Mutating a minibinder against a DUF1311 protein

The target is a DUF1311 domain-containing protein from Pinibacter.

Target sequence: MASKRIIVLSAIFYLSFVTLGQTRKVVDSFDIKYQECLDNGRHTFGCAKRYYSQMDSLVNFFYHTIYNSLDTTKQLDFKKDEVEWLNKRDKYFKKTYLSFKKDNPYQEPFTKPKGAEYDAMLMFDKNAKYVRDRVVALAKMLDKINRGTKS

Starting binder: DEFDFEEFKELYTAIAESADASRPLVQELKRAEDAEDIADVVEFLIKSSSLSKELKQLLVEAVKLYLSGSPDNQEAAIEVLKVVFEEIAEEKKQ

Backbone model:
């Protein structure tokens, strides 16, 4: 009979004064997987691209989780906030793309570029961390919303 | 890889058992053949369990994420469920 690989995480007491939501553990799990991928050293471009996709999945998950928890009037304000963030994200992605193109003018970073693989990896790493910052912000917002509804 | 649905199903089944869901509901989860079957049962799971509103919310959104069908979304949904299962275990220790 195959054993379940459900890891029981110990509480870390140095974080007892910081409110930990369920969502921080999800982000931490992907951070660990990303570092393990990089430590293998074989496919660092693939590592960063996958990590970006995982952060993009999480930001969409948390956006929809929050949106569906809000009443109709607050949903409109939250959607406006998300559109503003998406605009800022797109400006940041343009900046990292142009940084890649400055050093690699005849290549594209979205497929494994011959001779520019590390620069493309760095672009995806930066973009993923930008999205990760939003994931963490949305996680905190969800925790605040849930505290308010318990009372 | 090709066992992602079985892990997804096993996590929902374990969550339902930990939340003291009725025996018929647990059996419906065990019989599920795809994520649409899981989604059908989740509506009843959230109504019948003592889980916090937060955890119920994550269960509903995780199955929606899985149903969107991309491999990265399915992996994210599974990681969310692992966190939900761990949080139920922590709540029971109190």
């Amino acid at each position: 009979m195959a054993s379940k690989r459900i890891i029981v995480l110990s509480a870390i007491f140095y974080l007892s004064f910081v409110t930990l939501g369920q969502t921080r553990k999800v982000v931490d799990s992907f951070d660990i997987k990303y570092q393990e991928c990089l430590d293998n050293g074989r496919h660092t471009f693939g590592c960063a691209k996958r990590y970006y996709s995982q952060m993009d999945s999480l930001v969409n998950f948390f956006y929809h989780t929050i949106y569906n928890s809000l009443d109709t009037t607050k949903q409109l304000d939250f959607k406006k906030d998300e559109v503003e963030w998406l605009n800022k994200r797109d400006k940041y992605f343009k900046k990292t793309y142009l940084s890649f193109k400055k050093d690699n003018p005849y290549q594209e970073p979205f497929t494994k570029p011959k001779g520019a693989e590390y620069d493309a990896m760095l672009m995806f790493d930066k973009n993923a961390k930008y999205v990760r910052d939003r994931v963490v912000a949305l996680a905190k917002m969800l925790d605040k919303i849930n505290r308010g509804t318990k009372s | 890889d090709e066992f992602d649905f079985e892990e997804f199903k096993e996590l929902y089944t374990a969550i339902a058992e930990s939340a003291d869901a009725s025996r018929p509901l647990v059996q419906e989860l065990k019989r599920a053949e795809d994520a649409e079957d899981i989604a059908d049962v989740v509506e009843f799971l959230i109504k019948s369990s003592s889980l916090s509103k937060e955890l119920k919310q994550l269960l509903v959104e995780a199955v929606k994420l899985y149903l969107s069908g991309s491999p990265d979304n399915q992996e994210a949904a599974i990681e969310v469920l692992k966190v939900v299962f761990e949080e139920i275990a922590e709540e029971k220790k109190q």

All structures and outcomes here are computed, and none has been checked by experiment.

The first mutant combines L11K and L65K. Binder L11, in helix 1, has no steady target contact, while L65, in helix 4, rests against target F61. Predicted affinity decreases, and the starting binder remains the working design. No reliable pose emerges. A charged lysine is probably a poor partner for the aromatic ring, but L11K may share the blame.

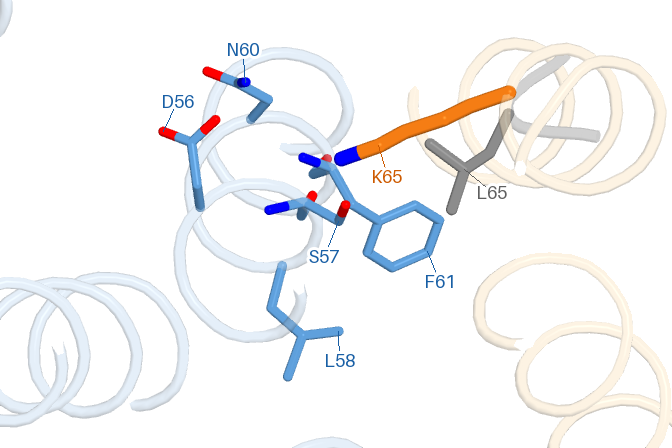
L65K laid onto the earlier pose near target N60 and F61, with the old side chain gray, the new one orange and target residues blue. Dashes in these pictures mark polar contacts in a single prediction; the description keeps to bonds found in a majority of the models.

L65F replaces the same leucine beside target F61. The modelled interaction gets much stronger, and this mutant becomes the working design. In a shifted pose, the phenylalanine lies against target N60, F61 and H64, and binder E61 also reaches H64. A broad ring likely covers this partly aromatic surface better than leucine does.

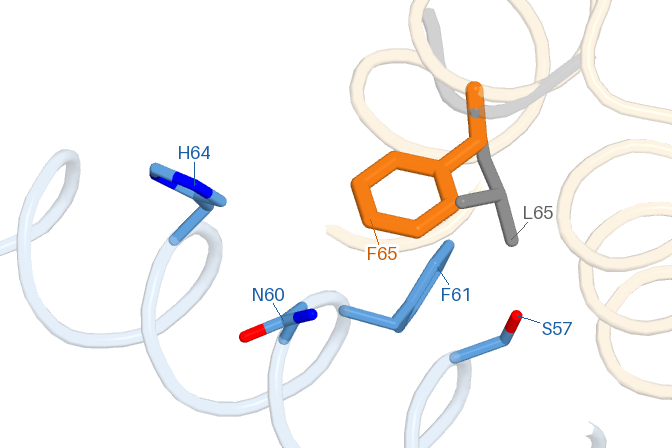
L65F with target N60, F61 and H64.

E54S shortens a helix 4 residue that leans on target N146. By the model, the mutant is more likely to bind, and the mutation is kept. Serine retains the contact and adds a hydrogen bond to N146, while binder L58 gains target T65. The new bond, the smaller size or the loss of charge could each account for the gain.

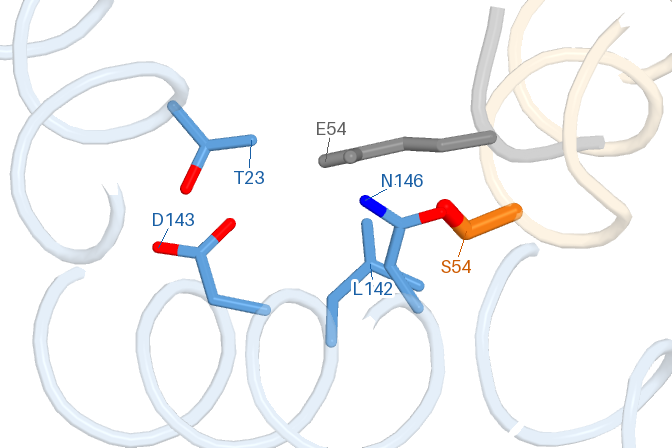
E54S with target L142, D143 and N146.

A76P alters a helix 5 alanine that only grazes target F30, S57 and L58. The mutation is expected to hurt badly and is dropped. Proline presses against all three, but the pose moves and binder S54 loses its hydrogen bond to target N146. Proline lacks the backbone NH that a helix needs, so distortion may outweigh the closer packing.

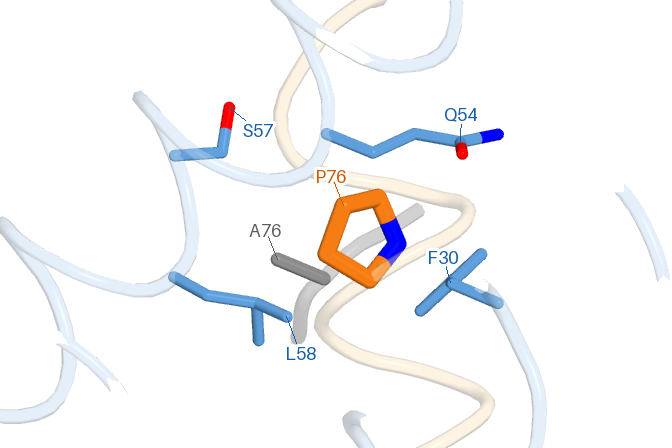
A76P with target F30, S57 and L58.

V80I adds a methyl group to a helix 5 valine seated against target V26 and F61. The modelled interaction weakens, so valine stays. Isoleucine touches the same pair, but binder L58, E61 and A62 lose contacts with target T65, H64 and F61, respectively. The extra bulk seems to unsettle the neighboring helix.

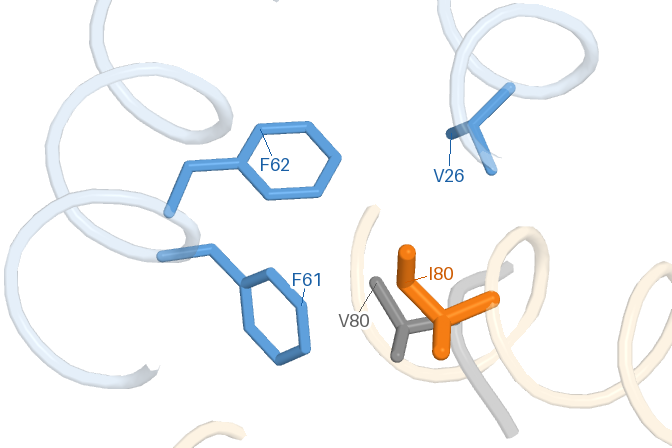
V80I with target V26, F61 and F62.

E79Y and V83L come together in helix 5. Binder E79 hydrogen-bonds to target S29, touches F30 and forms a salt bridge with K33; binder V83 sits against target K25 and V26. Predicted affinity falls sharply, and neither mutation is kept. The model finds no dependable pose. Tyrosine cannot supply the salt bridge and leucine may crowd its site, but their effects cannot be separated.

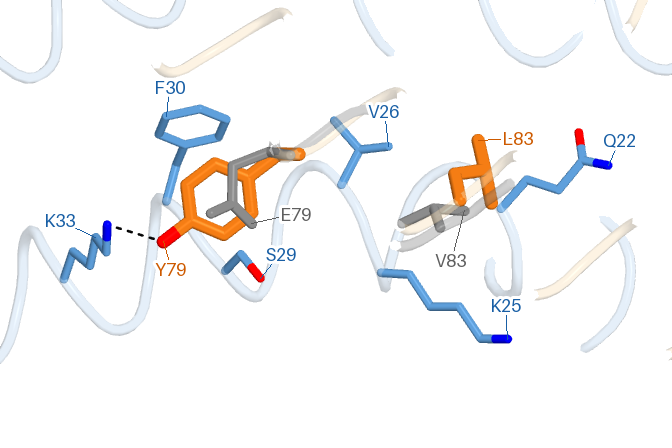
E79Y and V83L with target K25, V26, S29, F30 and K33.

The next mutant pairs L58I with E86I. Binder L58, in helix 4, contacts target F61, T65 and L142, whereas E86, in helix 5, has no lasting target contact. The modelled interaction gets stronger, and both mutations join the working design. I58 keeps only L142, and I86 stays clear of the target. As the pose adjusts, binder A76 settles on target S57 and binder E87 hydrogen-bonds to the backbone of target Q22. Better overall seating may explain the gain, which cannot be assigned to either mutation.

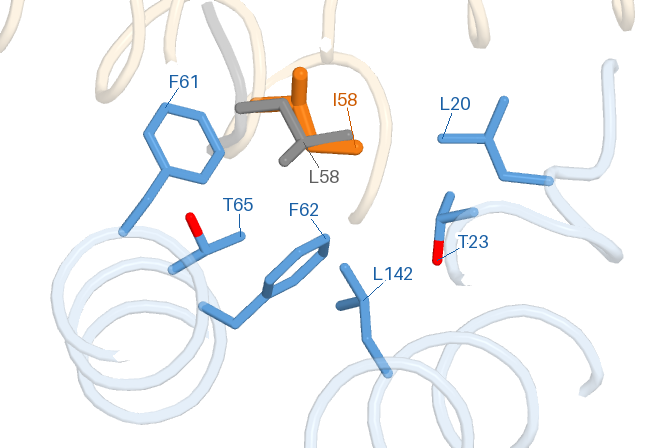
L58I with target F61, T65 and L142.

A76P is tried on this background, where the alanine rests on target S57. The mutant is far less likely to bind, by the model, and is discarded. Proline again meets target F30, S57 and L58, but the binder shifts, and its S52 and K53 lose hydrogen bonds to the backbone of target V18 and S69. Helix strain is again a plausible cause.

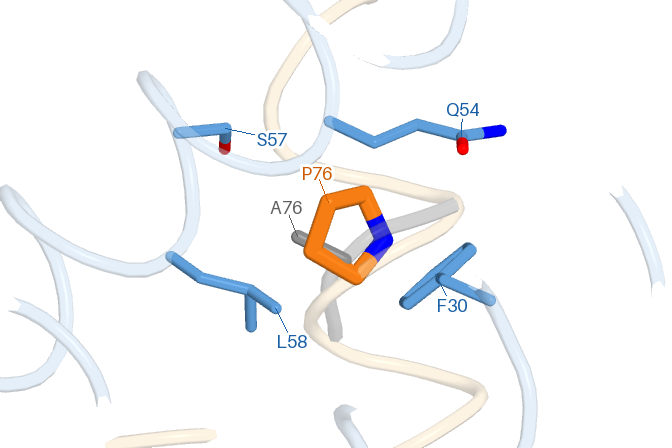
A76P with target F30, Q54, S57 and L58.

S54A removes the binder hydroxyl that hydrogen-bonds to target N146. Predicted affinity increases, and alanine is carried forward. It still nestles against N146, so the bond is dispensable. Taken together, glutamate, serine and alanine suggest that this position rewards a small, uncharged side chain, with alanine perhaps also steadying the helix.

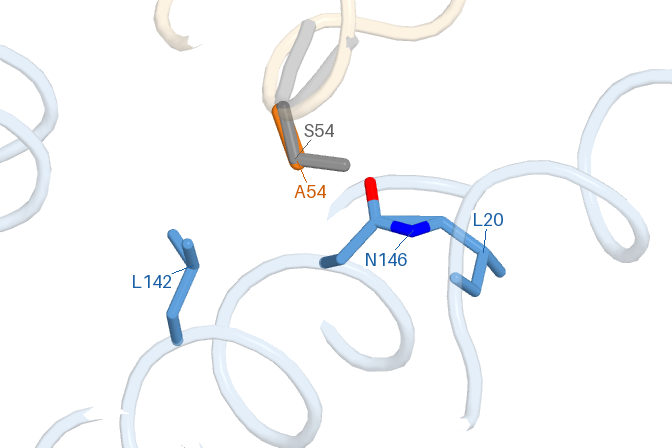
S54A with target L142 and N146.

L55Q and E87Q are made together. Binder L55, in helix 4, has no steady target contact; E87, in helix 5, touches target Q22 and hydrogen-bonds to its backbone. The modelled interaction becomes much weaker, and both are set aside. Q55 stays off the target, Q87 touches Q22 without the bond, and the altered pose loosens binder K53 and Q57. Losing the carboxylate may matter, as may losing a leucine that could support the binder's fold.

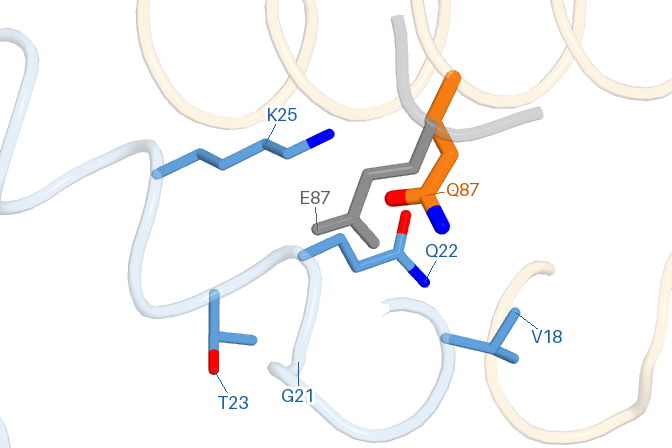
E87Q with target G21, Q22 and K25.

Another mutant joins T13E to V80I. Binder T13, in helix 1, makes no regular contact with the target, and V80 lies against target V26 and F61. The pair is expected to hurt considerably and is not adopted. E13 finds no partner and I80 keeps the valine's, but the pose shifts, and binder K53, Q57 and A62 lose contacts. Crowding at position 80 may recur, though this mutant cannot isolate it.

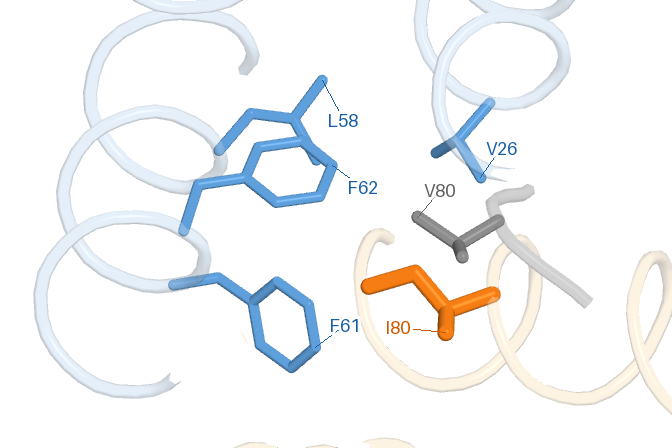
V80I with target V26, L58 and F61.

L55E and L67Q replace two helix 4 leucines, neither in steady contact with the target. Predicted affinity drops steeply, so both leucines remain. E55 reaches target L20 and Q67 gains no contact, while the repositioned binder loses its A62 and A76 contacts and the E87 hydrogen bond. The leucines may help hold the helices together, although position 55 has been made polar only alongside other mutations.

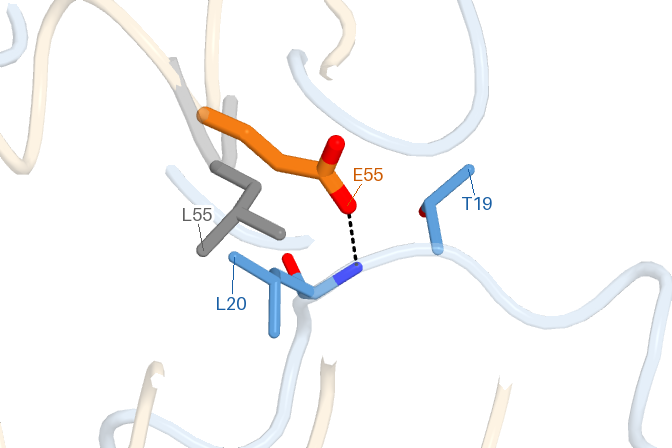
L55E with target T19 and L20.

V80I is now made alone, again at the binder valine facing target V26 and F61. The modelled interaction gets far weaker, and the working design is unchanged. Both contacts survive, but a shift separates binder A76 from target S57 and breaks the E87 hydrogen bond. Every mutant carrying this isoleucine fares worse, suggesting that valine already fills the space.

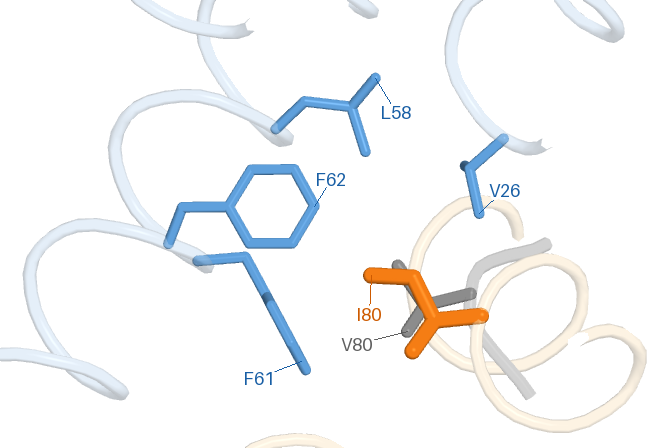
V80I with target V26, F61 and F62.

Q57N shortens a helix 4 glutamine that lies along target T65 and N68. By the model, binding becomes less likely, and glutamine is retained. Asparagine merely brushes target T65, N68 and S69. The pose moves, and binder E87 trades its hydrogen bond to target Q22 for a salt bridge with target K25. The same amide on a shorter stem apparently lacks the reach.

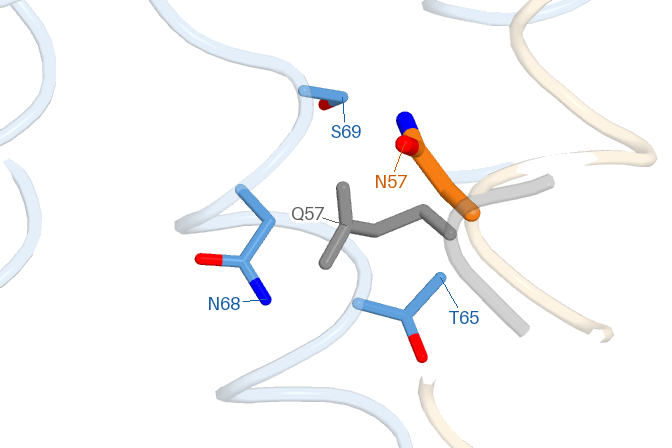
Q57N with target T65, N68 and S69.

T13E by itself puts a charge on binder helix 1, where the threonine has no steady target contact. Predicted affinity decreases greatly, and the mutation is rejected. Glutamate also stays away from the target, yet the pose changes, costing binder A76 and I88 their contacts and E87 its hydrogen bond. The effect is presumably indirect, and the contacts do not reveal its cause.

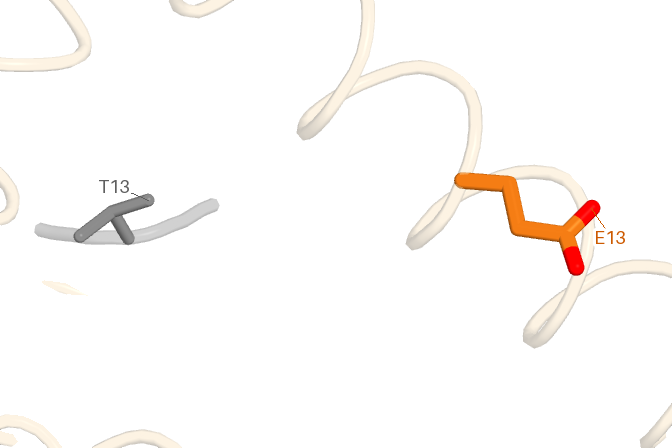
T13E, with the old binder laid onto the new pose and no target residue near enough to draw.

A14L enlarges the next helix 1 residue, also without a steady target contact. The modelled interaction is essentially unchanged, and alanine stays. Leucine gains no contact either, so the position probably has room for it but offers it no target surface.

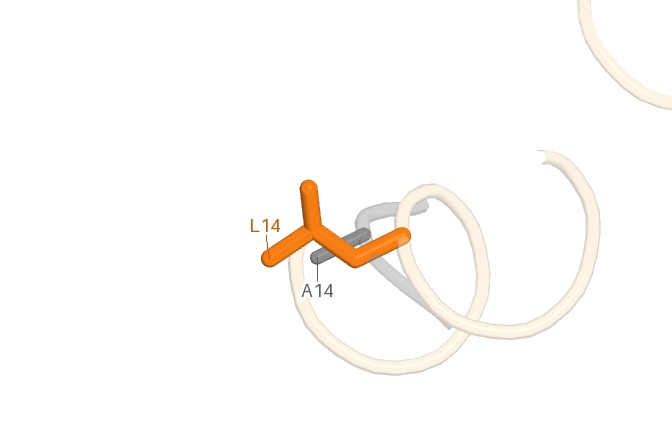
A14L, with no target residue near enough to draw.

E87A removes the binder carboxylate that hydrogen-bonds to the backbone of target Q22. It is expected to hurt a great deal and is not kept. Alanine still touches Q22, but the bond is gone, and binder K53 and A62 lose contacts with target S69 and F61. Since Q87 also loses the bond, the carboxylate probably anchors this end of the helix.

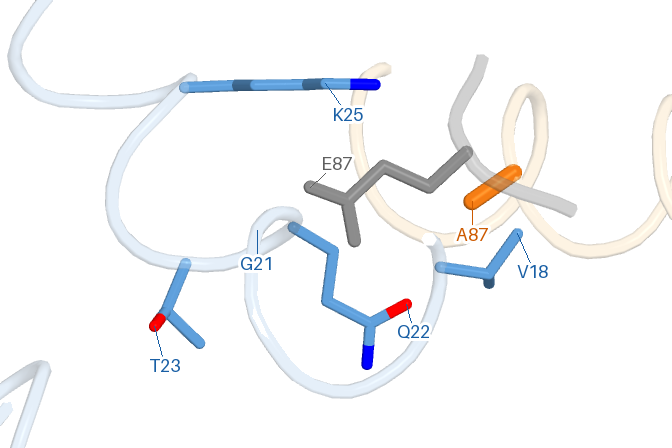
E87A with target G21, Q22 and K25.

The best design overall carries E54A, L58I, L65F and E86I. Its interface is confidently modelled, and its predicted affinity is far above that of the start.

Final binder: DEFDFEEFKELYTAIAESADASRPLVQELKRAEDAEDIADVVEFLIKSSSLSKALKQILVEAVKFYLSGSPDNQEAAIEVLKVVFIEIAEEKKQ

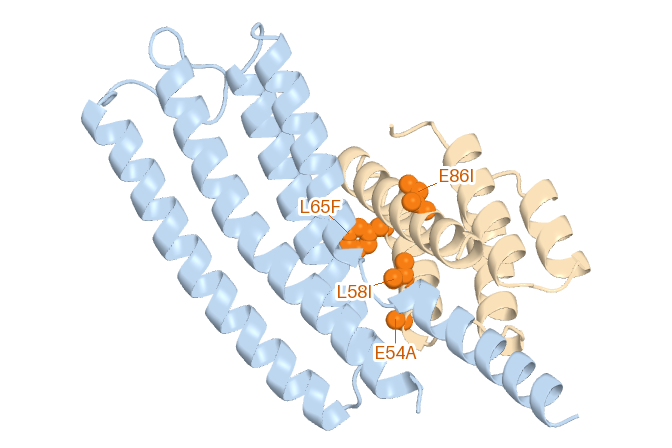
The final complex, with the target pale blue, the binder pale orange and side chains that differ from the start as orange spheres.

For this target, the predictions favor binder helices 4 and 5 gathered around target F61, with an aromatic ring at binder position 65, a compact valine at 80 and the contacts of E61 and A62. They favor a small residue at 54 against target N146, glutamine's reach at 57, and glutamate at 87 for the backbone of target Q22. Isoleucine at 58 meets target L142, though it is supported only together with I86. Binder E75 and E79 complement target K33, and E75 also pairs with target R50, but neither glutamate is tested alone. The predictions disfavor proline at 76, extra bulk at 80, glutamate at 13, and the tested combinations that replace binder leucines with polar residues, even where those leucines lie away from the target.